Student: The target is a regulatory protein from Actinomycetota, with this sequence: MRLPIETSNLTFIVVAPPQPVLDFDSKQPRVDANGQPIFTFGVVALGSEGADIINVKVSTEPKGLVLGGQVKVAGLVATTWAMGDRNGVSFRAERVEVLSGPATKAPVAA

The starting binder is an antibody Fv: VH: QITLKESGPTLVKPTQTLTLTCTVSGFSLTGHDVNWIRQPPGKALEWLGVIWAGGSTDYNAAFMSRLTITKDNSKNQVVLTMNNMDPVDTATYYCARGEKLDYSFSFQYWGQGTLVTVSS VL: DIQMTQSPSSLSASVGDRVTITCKASQDIEGNLAWYQQKPGKAPKLLIYDAESRNTGVPDRFSGSGYGTDFTFTISSLQPEDIATYFCQQGYELPFTFGQGTKLEIK

Folding the sequences together gives this model.
Amino acid sequence: MRLPIETSNLTFIVVAPPQPVLDFDSKQPRVDANGQPIFTFGVVALGSEGADIINVKVSTEPKGLVLGGQVKVAGLVATTWAMGDRNGVSFRAERVEVLSGPATKAPVAA
Amino acid sequence: QITLKESGPTLVKPTQTLTLTCTVSGFSLTGHDVNWIRQPPGKALEWLGVIWAGGSTDYNAAFMSRLTITKDNSKNQVVLTMNNMDPVDTATYYCARGEKLDYSFSFQYWGQGTLVTVSS
Amino acid sequence: DIQMTQSPSSLSASVGDRVTITCKASQDIEGNLAWYQQKPGKAPKLLIYDAESRNTGVPDRFSGSGYGTDFTFTISSLQPEDIATYFCQQGYELPFTFGQGTKLEIK
């Protein structure tokens, strides 16, 4: 079941930087319908009731996603699946935008 | 390299039991699901059943009364047993690794298939 | 069980033509559709998964679209090596079910 996620009250912090989704056997990147490589990245989704860690897929490599950086995740859709005794949720976004990096005054450099 | 290969008898008489073995290589049966799918000559593919990574099974209800799928993880073998064969069961039998590549199930890796003829 | 109905059952086209095959599910399967190519005497080859995603190594002339019950598979410019039977498969619920196939030939 496809579930659009309302994100206006959620904060997303990067916990795993983007990496290409690769075919296990060939090691070639998987692509979307337009031939663009698919990337996956990890975020914590912070809401009023707590935090959830999710992996999000997006087409084309998102730039500037670093550990601890805050991002806006646009067009986030959760897709639930169940088959036999297995189940899970897959997440996909239309795009991701960098809002800020970790702590703005890289204190070790100052 | 991921491979699957079906082996077993190619000719079976009506009422006999068919036993086919799928030998896999390049992946662990404890981490992946293996399906049995058949194709009668000139007809659509028919899904028979699956043995999940954890060892549980699901069968197509049309075949459930005479179908058993088992596996031996250490031998890399998945075994299909189908009782009371009939000439309408003549088909090419495939084993295939089920994949959830994003959220749906499909079959990326197939064995070459083995034709089983059921005839007197 | 979810029935998958393909159209047409056979098709003849020229090299360079755009080829379109449709698949209709008897109930809403969301985007849970795959397309396969099968050449005589060979196992099926996965081309498209999740209705629109090309499998690794599949040429970009192959594409899929659709959501819900109505799905389309397209070869944008037919090549001689594309002679095969093409069929859809729903991956939404057990038992997994397949379309009856579309036999594609070159004029």

How does it sit on the target?

Tutor: Every structure and binding outcome here is computed rather than measured. Numbering runs sequentially along each chain, and binder residues are marked VH or VL.

VH W52, VH F105, VL L94 and VL F96 gather around target M83. In CDR-H3, VH K100 and VH F105 lie against target W81, and VH Y103 against target T79. Salt bridges join VH D33 to target R86 and VH D102 to target K57. On a target loop, R30 meets VH L101 and hydrogen bonds with VH Q108 and VL N55. This design is our first running best.

Student: Does the variant with VH G26→A and VH Y103→F weaken or strengthen the association?

Tutor: It is predicted to do neither. VH position 26 has no lasting target contact either way, and VH F103 rests on target T79 as the tyrosine does, suggesting that the hydroxyl is dispensable here. Only a trial that improves on the running best is carried forward, so both replacements are left behind.

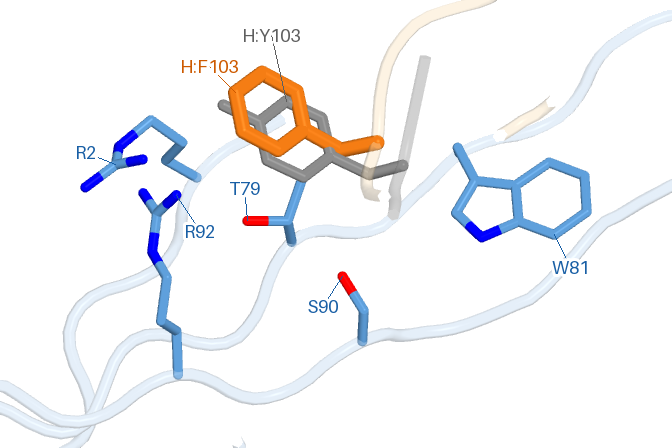
VH Y103→F with target T79, W81 and S90, showing the old side chain in gray, the new in orange and target residues in blue. Each close-up shows one of several predicted models, with close polar atoms joined by dashes; the discussion ignores those that don't recur across predictions.

Student: What is the verdict on VL E52→H with VL N55→E: tighter, looser or the same?

Tutor: Looser, by prediction. In the running best, VL E52 touches target A33 and VL N55 hydrogen bonds to target R30. The variant cannot be placed reliably, so its new contacts are unknown and neither replacement can be singled out.

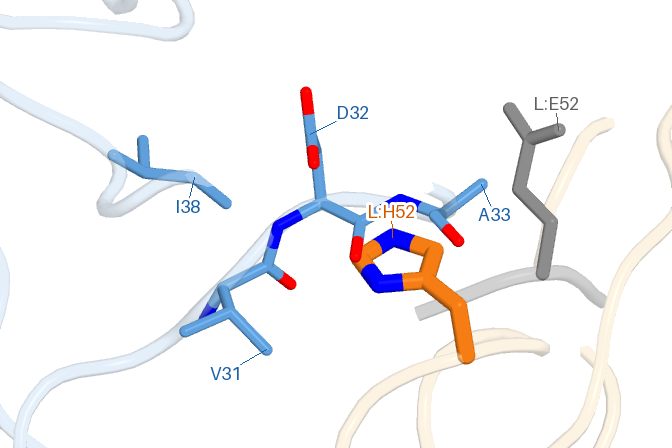
VL E52→H with target V31, D32 and A33.

Student: Does VH D102→S with VH Y103→D weaken binding?

Tutor: Yes, it is predicted to. The pair removes the acid that bridges to target K57 and the ring that lies on target T79. Either loss could matter, but there is no dependable structure to show what the new side chains do.

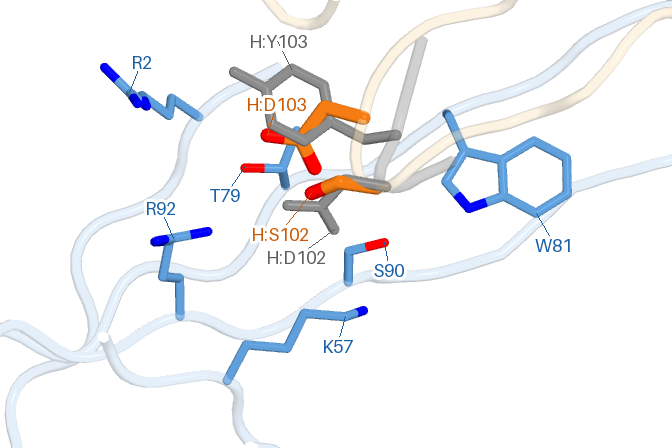
VH D102→S and VH Y103→D laid onto the earlier design's pose, with target K57, T79 and W81.

Student: What is the expected outcome of VL N55→W with VL F96→I?

Tutor: Probably unchanged binding. VL W55 trades a hydrogen bond to target R30 for packing against it, while VL I96 keeps a nonpolar contact with target M83. VH Y109 loses touch with target D25. The starting design remains the running best.

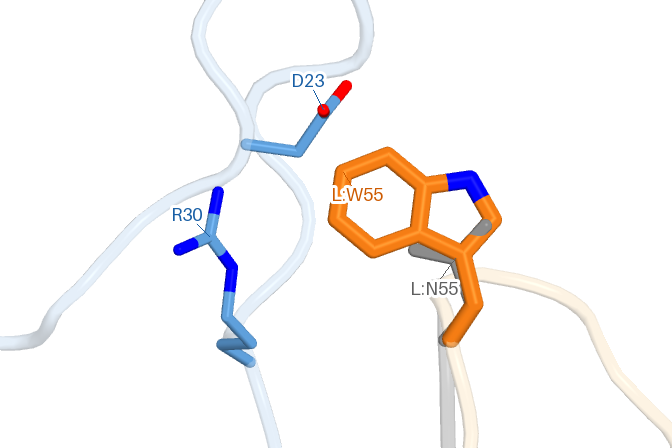
VL N55→W with target D23 and R30.

Student: Do VH Y103→R and VL N55→Q weaken or strengthen the association?

Tutor: They weaken it in the prediction, and the pose becomes uncertain. A flexible cation replaces the ring on target T79, and the amide that bonds to target R30 gains an extra carbon of reach. Either might spoil the fit.

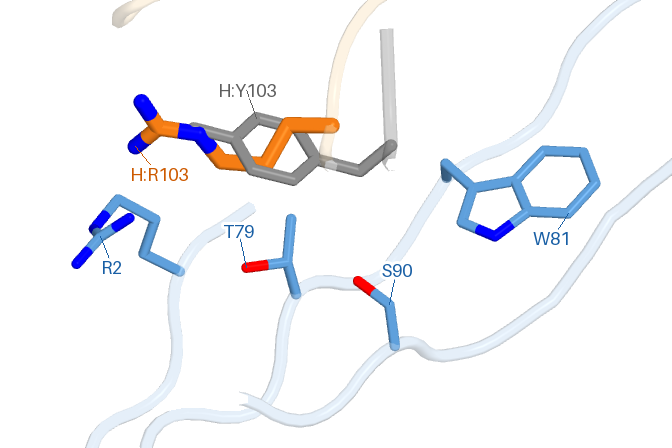
VH Y103→R with target R2, T79 and W81.

Student: Is binding tighter, looser or the same with VH S56→Q and VL N55→S?

Tutor: Looser, as computed. VH S56 only grazes target D85, while VL N55 hydrogen bonds to target R30. Serine may be too short for that bond, or glutamine awkward beside target D85, but without a trustworthy pose the cause stays open.

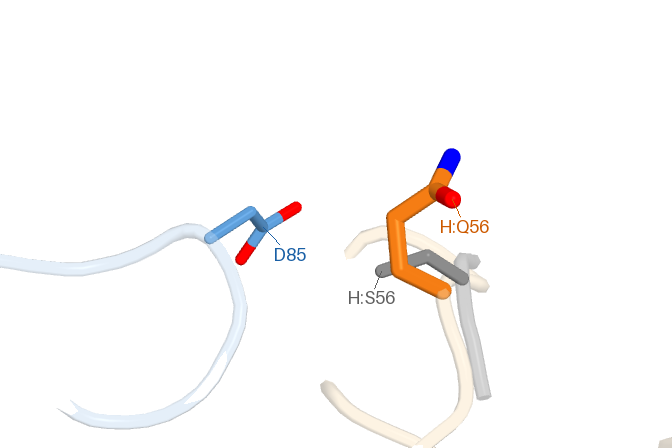
VH S56→Q with target D85.

Student: Does VL Y49→D with VL R54→E weaken binding?

Tutor: Yes, according to the prediction. Beforehand, VL Y49 brushes target R30 and VL R54 skims the target loop from V31 to G35. Such light contacts explain little, and the variant has no reliable placement. Added negative charge near target D32 is one possible cost.

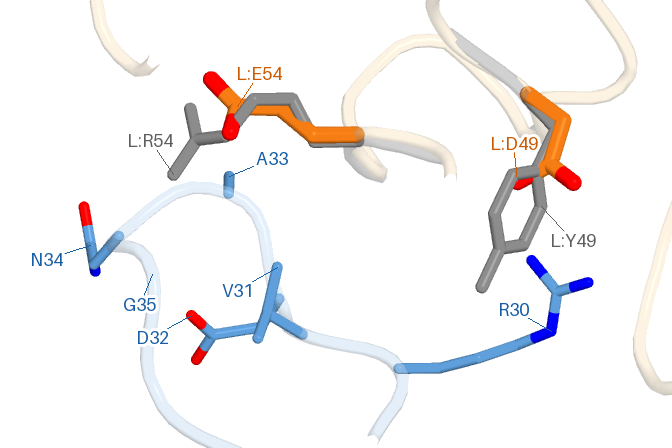
VL Y49→D and VL R54→E laid onto the earlier design's pose, with target R30 through G35.

Student: What outcome is expected from VH G98→E with VL N55→D?

Tutor: Probably no change in binding. VH E98 just reaches target R86, which the glycine does not, while VL D55 gives up the hydrogen bond to target R30. VH E99 now forms a salt bridge with that arginine but sits near the like charge of target D23. VH Y103 takes over from VH K100 on target W81. The gains and losses may cancel.

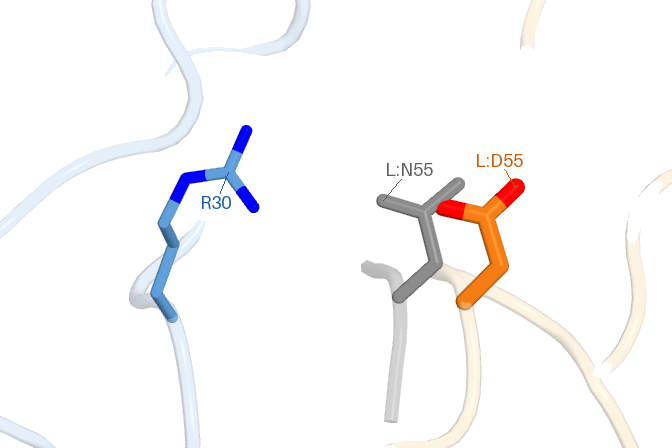
VL N55→D with target R30.

Student: Does the trial with VH L101→Y and VL T56→E weaken or strengthen the association?

Tutor: It does neither, as modelled. VH Y101 leans on target R30 as the leucine does. VL E56 keeps the contact with target Q28 and adds a hydrogen bond to target S26, but puts an acid beside target D23. Elsewhere, VH Y103 leaves target T79, and VL E30 shifts from target M1 to target R2, which also bonds to VL Y67.

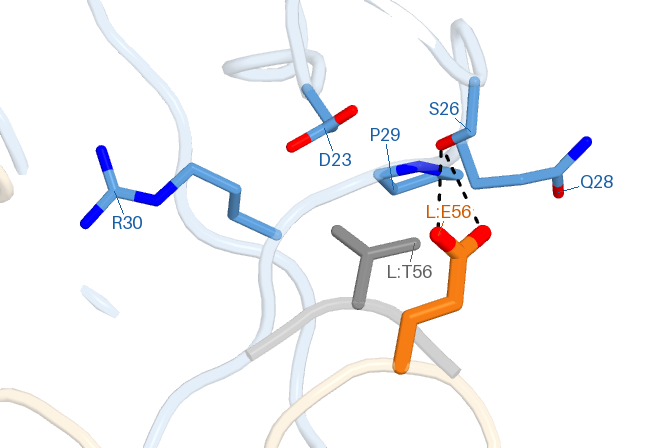
VL T56→E with target D23, S26 and Q28.

Student: Give a verdict on VH L101→D with VL S53→F: tighter, looser or the same?

Tutor: The same, by prediction. VH D101 turns packing against target R30 into a salt bridge. VL F53 lies against target D32 and R92, where serine only brushes target V31. The new contacts bring no clear gain, perhaps because stripping water from charged groups has a cost. The running best is still the starting design.

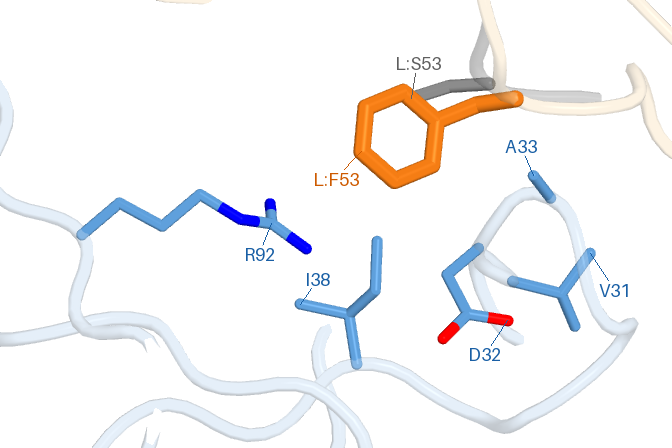
VL S53→F with target V31, D32 and R92.

Student: Does VH K100→E with VH L101→W weaken binding?

Tutor: Yes, it is expected to. VH K100 originally lies on target W81, and VH L101 on target R30. An aromatic face generally suits lysine better than glutamate, and tryptophan may be too bulky, but the variant's pose is too uncertain to confirm either idea.

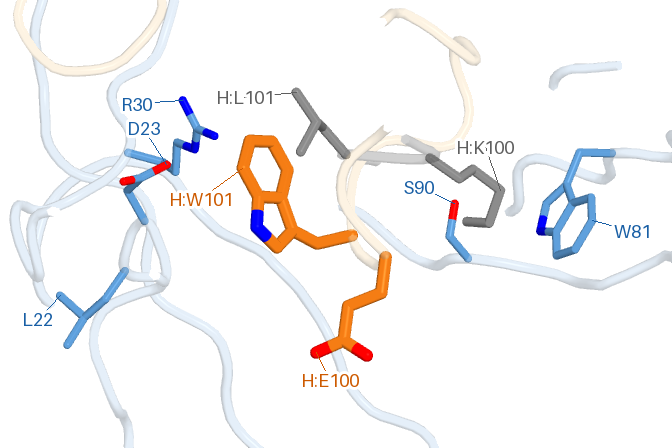
VH K100→E and VH L101→W with target D23, R30 and W81.

Student: What is the expected outcome of VH F105→K with VL L94→W?

Tutor: Probably diminished binding, with no settled pose. Both original residues touch target M83, and VH F105 also meets target W81. Putting a charge and a much larger side chain into this nonpolar cluster plausibly disrupts it.

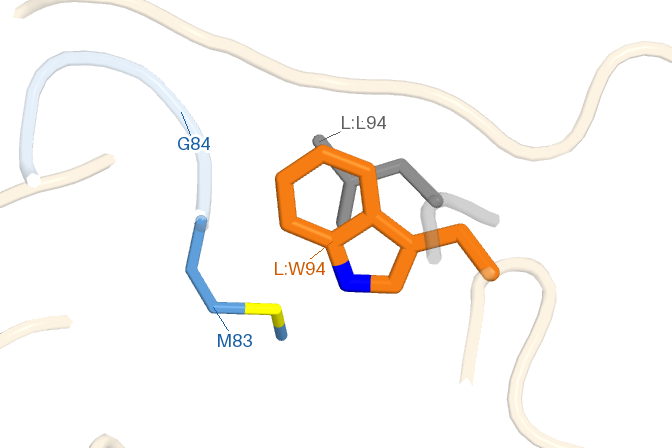
VL L94→W with target M83 and G84.

Student: Do VH E99→I and VL N32→R weaken or strengthen the association?

Tutor: They strengthen it greatly in the prediction, and this variant becomes the running best. Neither original residue holds a steady target contact. Now VH I99 rests against target R30, and VL R32 hydrogen bonds to the backbone of target T80. Arginine's length may supply the reach, while isoleucine removes an acid near a target loop carrying D23 and D25.

VH H32 and VH K100 also settle on target F24. VH Y103 takes the place of VH K100 on target W81, and VH D102 loses its salt bridge to target K57. The gain cannot be divided between the two replacements.

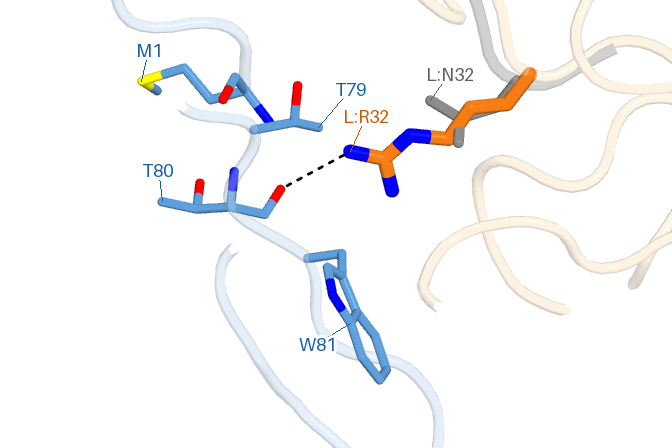
VL N32→R with target T79, T80 and W81.

Student: Against that running best, is VH K100→M with VH Y103→M tighter, looser or the same?

Tutor: Looser, as computed. VH position 100 moves from target F24 to target R86. VH M103 keeps target T79 but lacks the tyrosine's contacts with target W81 and S90, which fits a preference for a broad ring there. VH H32 also parts from target F24, and VH I99 from target R30.

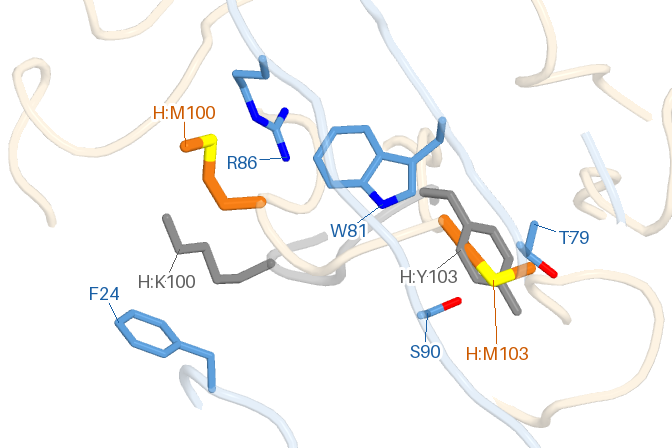
VH K100→M and VH Y103→M with target F24, T79, W81 and R86.

Student: Does VH D33→L with VH W52→I weaken binding?

Tutor: Yes, and the predicted loss is large. Leucine cannot reproduce the salt bridge from VH D33 to target R86, and isoleucine offers less surface than VH W52 spreads over target M83 and G84. No reliable pose emerges, and either loss could be responsible.

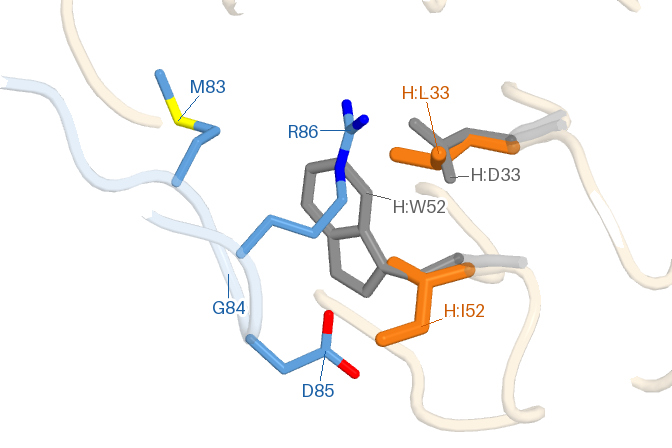
VH D33→L and VH W52→I laid onto the earlier design's pose, with target M83, G84 and R86.

Student: What should we expect from VH D33→E with VL R54→Q?

Tutor: Probably diminished binding, the prediction says. VH E33 keeps the charge yet loses the salt bridge to target R86, suggesting that the acid's length matters. VL Q54 also loses the arginine's faint contact with target G35, so it may share the cost.

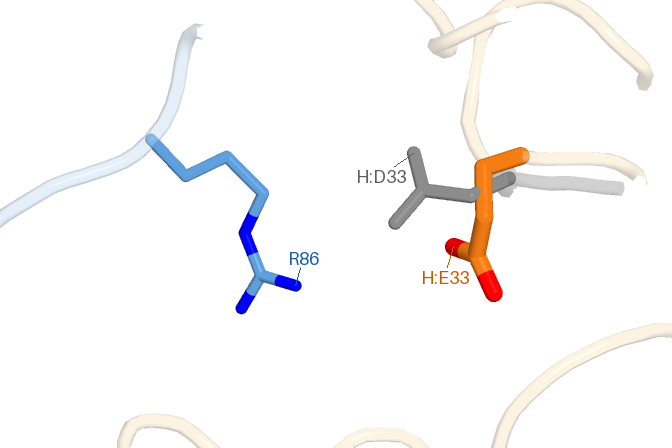
VH D33→E with target R86.

Student: Does the variant with VL R32→I and VL Y49→N weaken or strengthen the association?

Tutor: It is predicted to weaken it. The side chain of VL I32 cannot donate a hydrogen bond, and the link to the backbone of target T80 disappears. VL N49 preserves the hydrogen bond that the tyrosine makes to target R30 in the running best. VL T56 gains a bond to target S26, but VH I99 leaves target R30 and VH Y103 leaves target S90. This supports a role for VL R32 without isolating it.

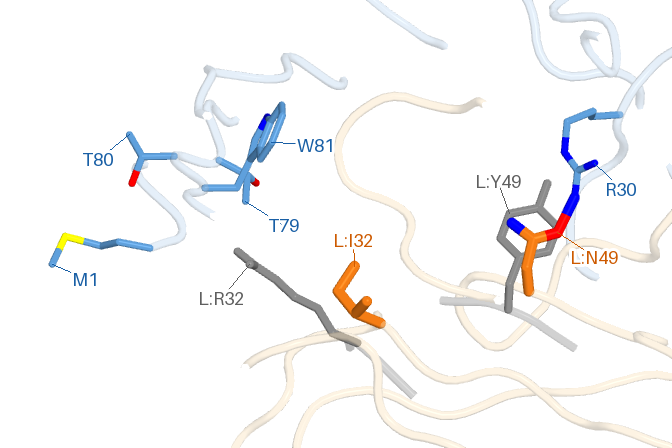
VL R32→I and VL Y49→N with target R30 and T80.

Student: What is the verdict on VH S104→I with VL N55→D: tighter, looser or the same?

Tutor: Tighter, by prediction, making this the running best. VH position 104 has no lasting target contact before or after. VL N55 has none in the preceding running best either, whereas VL D55 forms a salt bridge to target R30 despite the nearby acid of target D23. VL Y49 also comes to lie against target R30.

The bridge is a plausible cause, but VL N55→D gives neither bridge nor gain when paired with VH G98→E on the starting design. Its value may depend on its neighbours, and VH I104 could help indirectly by shaping the loop.

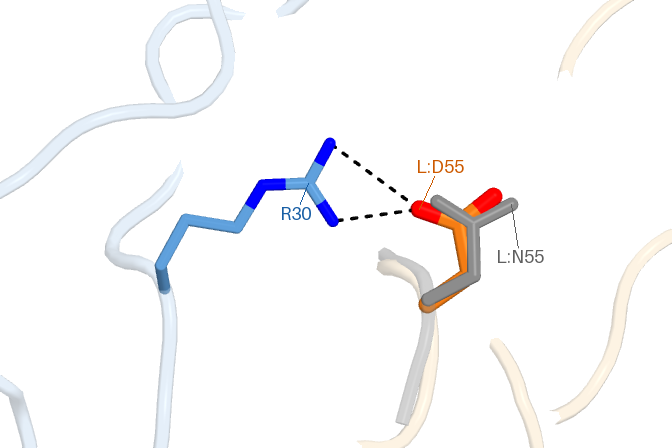
VL N55→D with target R30.

Student: Which design is best overall?

Tutor: The one carrying VH E99→I, VH S104→I, VL N32→R and VL N55→D. Its interface is confidently modelled, and it is predicted to bind far better than the start. Its sequence is: VH: QITLKESGPTLVKPTQTLTLTCTVSGFSLTGHDVNWIRQPPGKALEWLGVIWAGGSTDYNAAFMSRLTITKDNSKNQVVLTMNNMDPVDTATYYCARGIKLDYIFSFQYWGQGTLVTVSS VL: DIQMTQSPSSLSASVGDRVTITCKASQDIEGRLAWYQQKPGKAPKLLIYDAESRDTGVPDRFSGSGYGTDFTFTISSLQPEDIATYFCQQGYELPFTFGQGTKLEIK

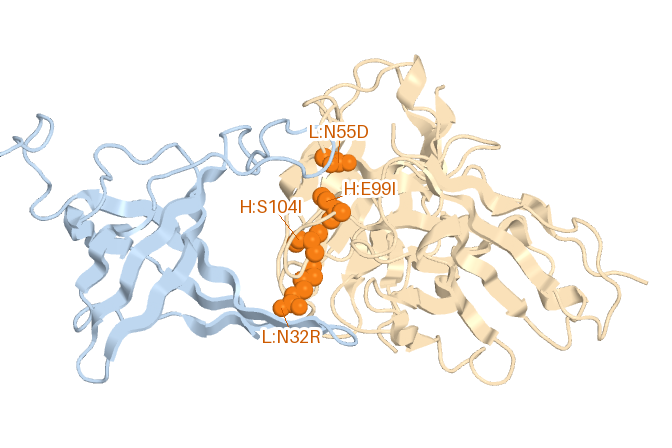
The final complex, with the target pale blue, the binder pale orange and side chains that differ from the start as orange spheres.

Student: What does this target want from a binder?

Tutor: Since the replacements come in pairs, preferences at single positions are inferences. The predictions favor nonpolar cover over target M83 and W81 from VH W52, VH F105, VL L94 and VL F96, with isoleucine tolerated at the last. They favor an aromatic ring at VH 103 against target T79, a short acid at VH 33 for target R86, and a long hydrogen bond donor at VL 32 for the backbone of target T80.

Around target R30, they favor isoleucine at VH 99, tyrosine at VL 49 and aspartate at VL 55, accompanied by isoleucine at VH 104. Lysine at VH 100 stays, lying on target F24.

They disfavor charge at VH 103 or VH 105, a longer or nonpolar residue at VH 33, and acids at VL 49 and VL 54 together. An added salt bridge or hydrogen bond does not reliably improve predicted binding, so each must be weighed against what changes around it.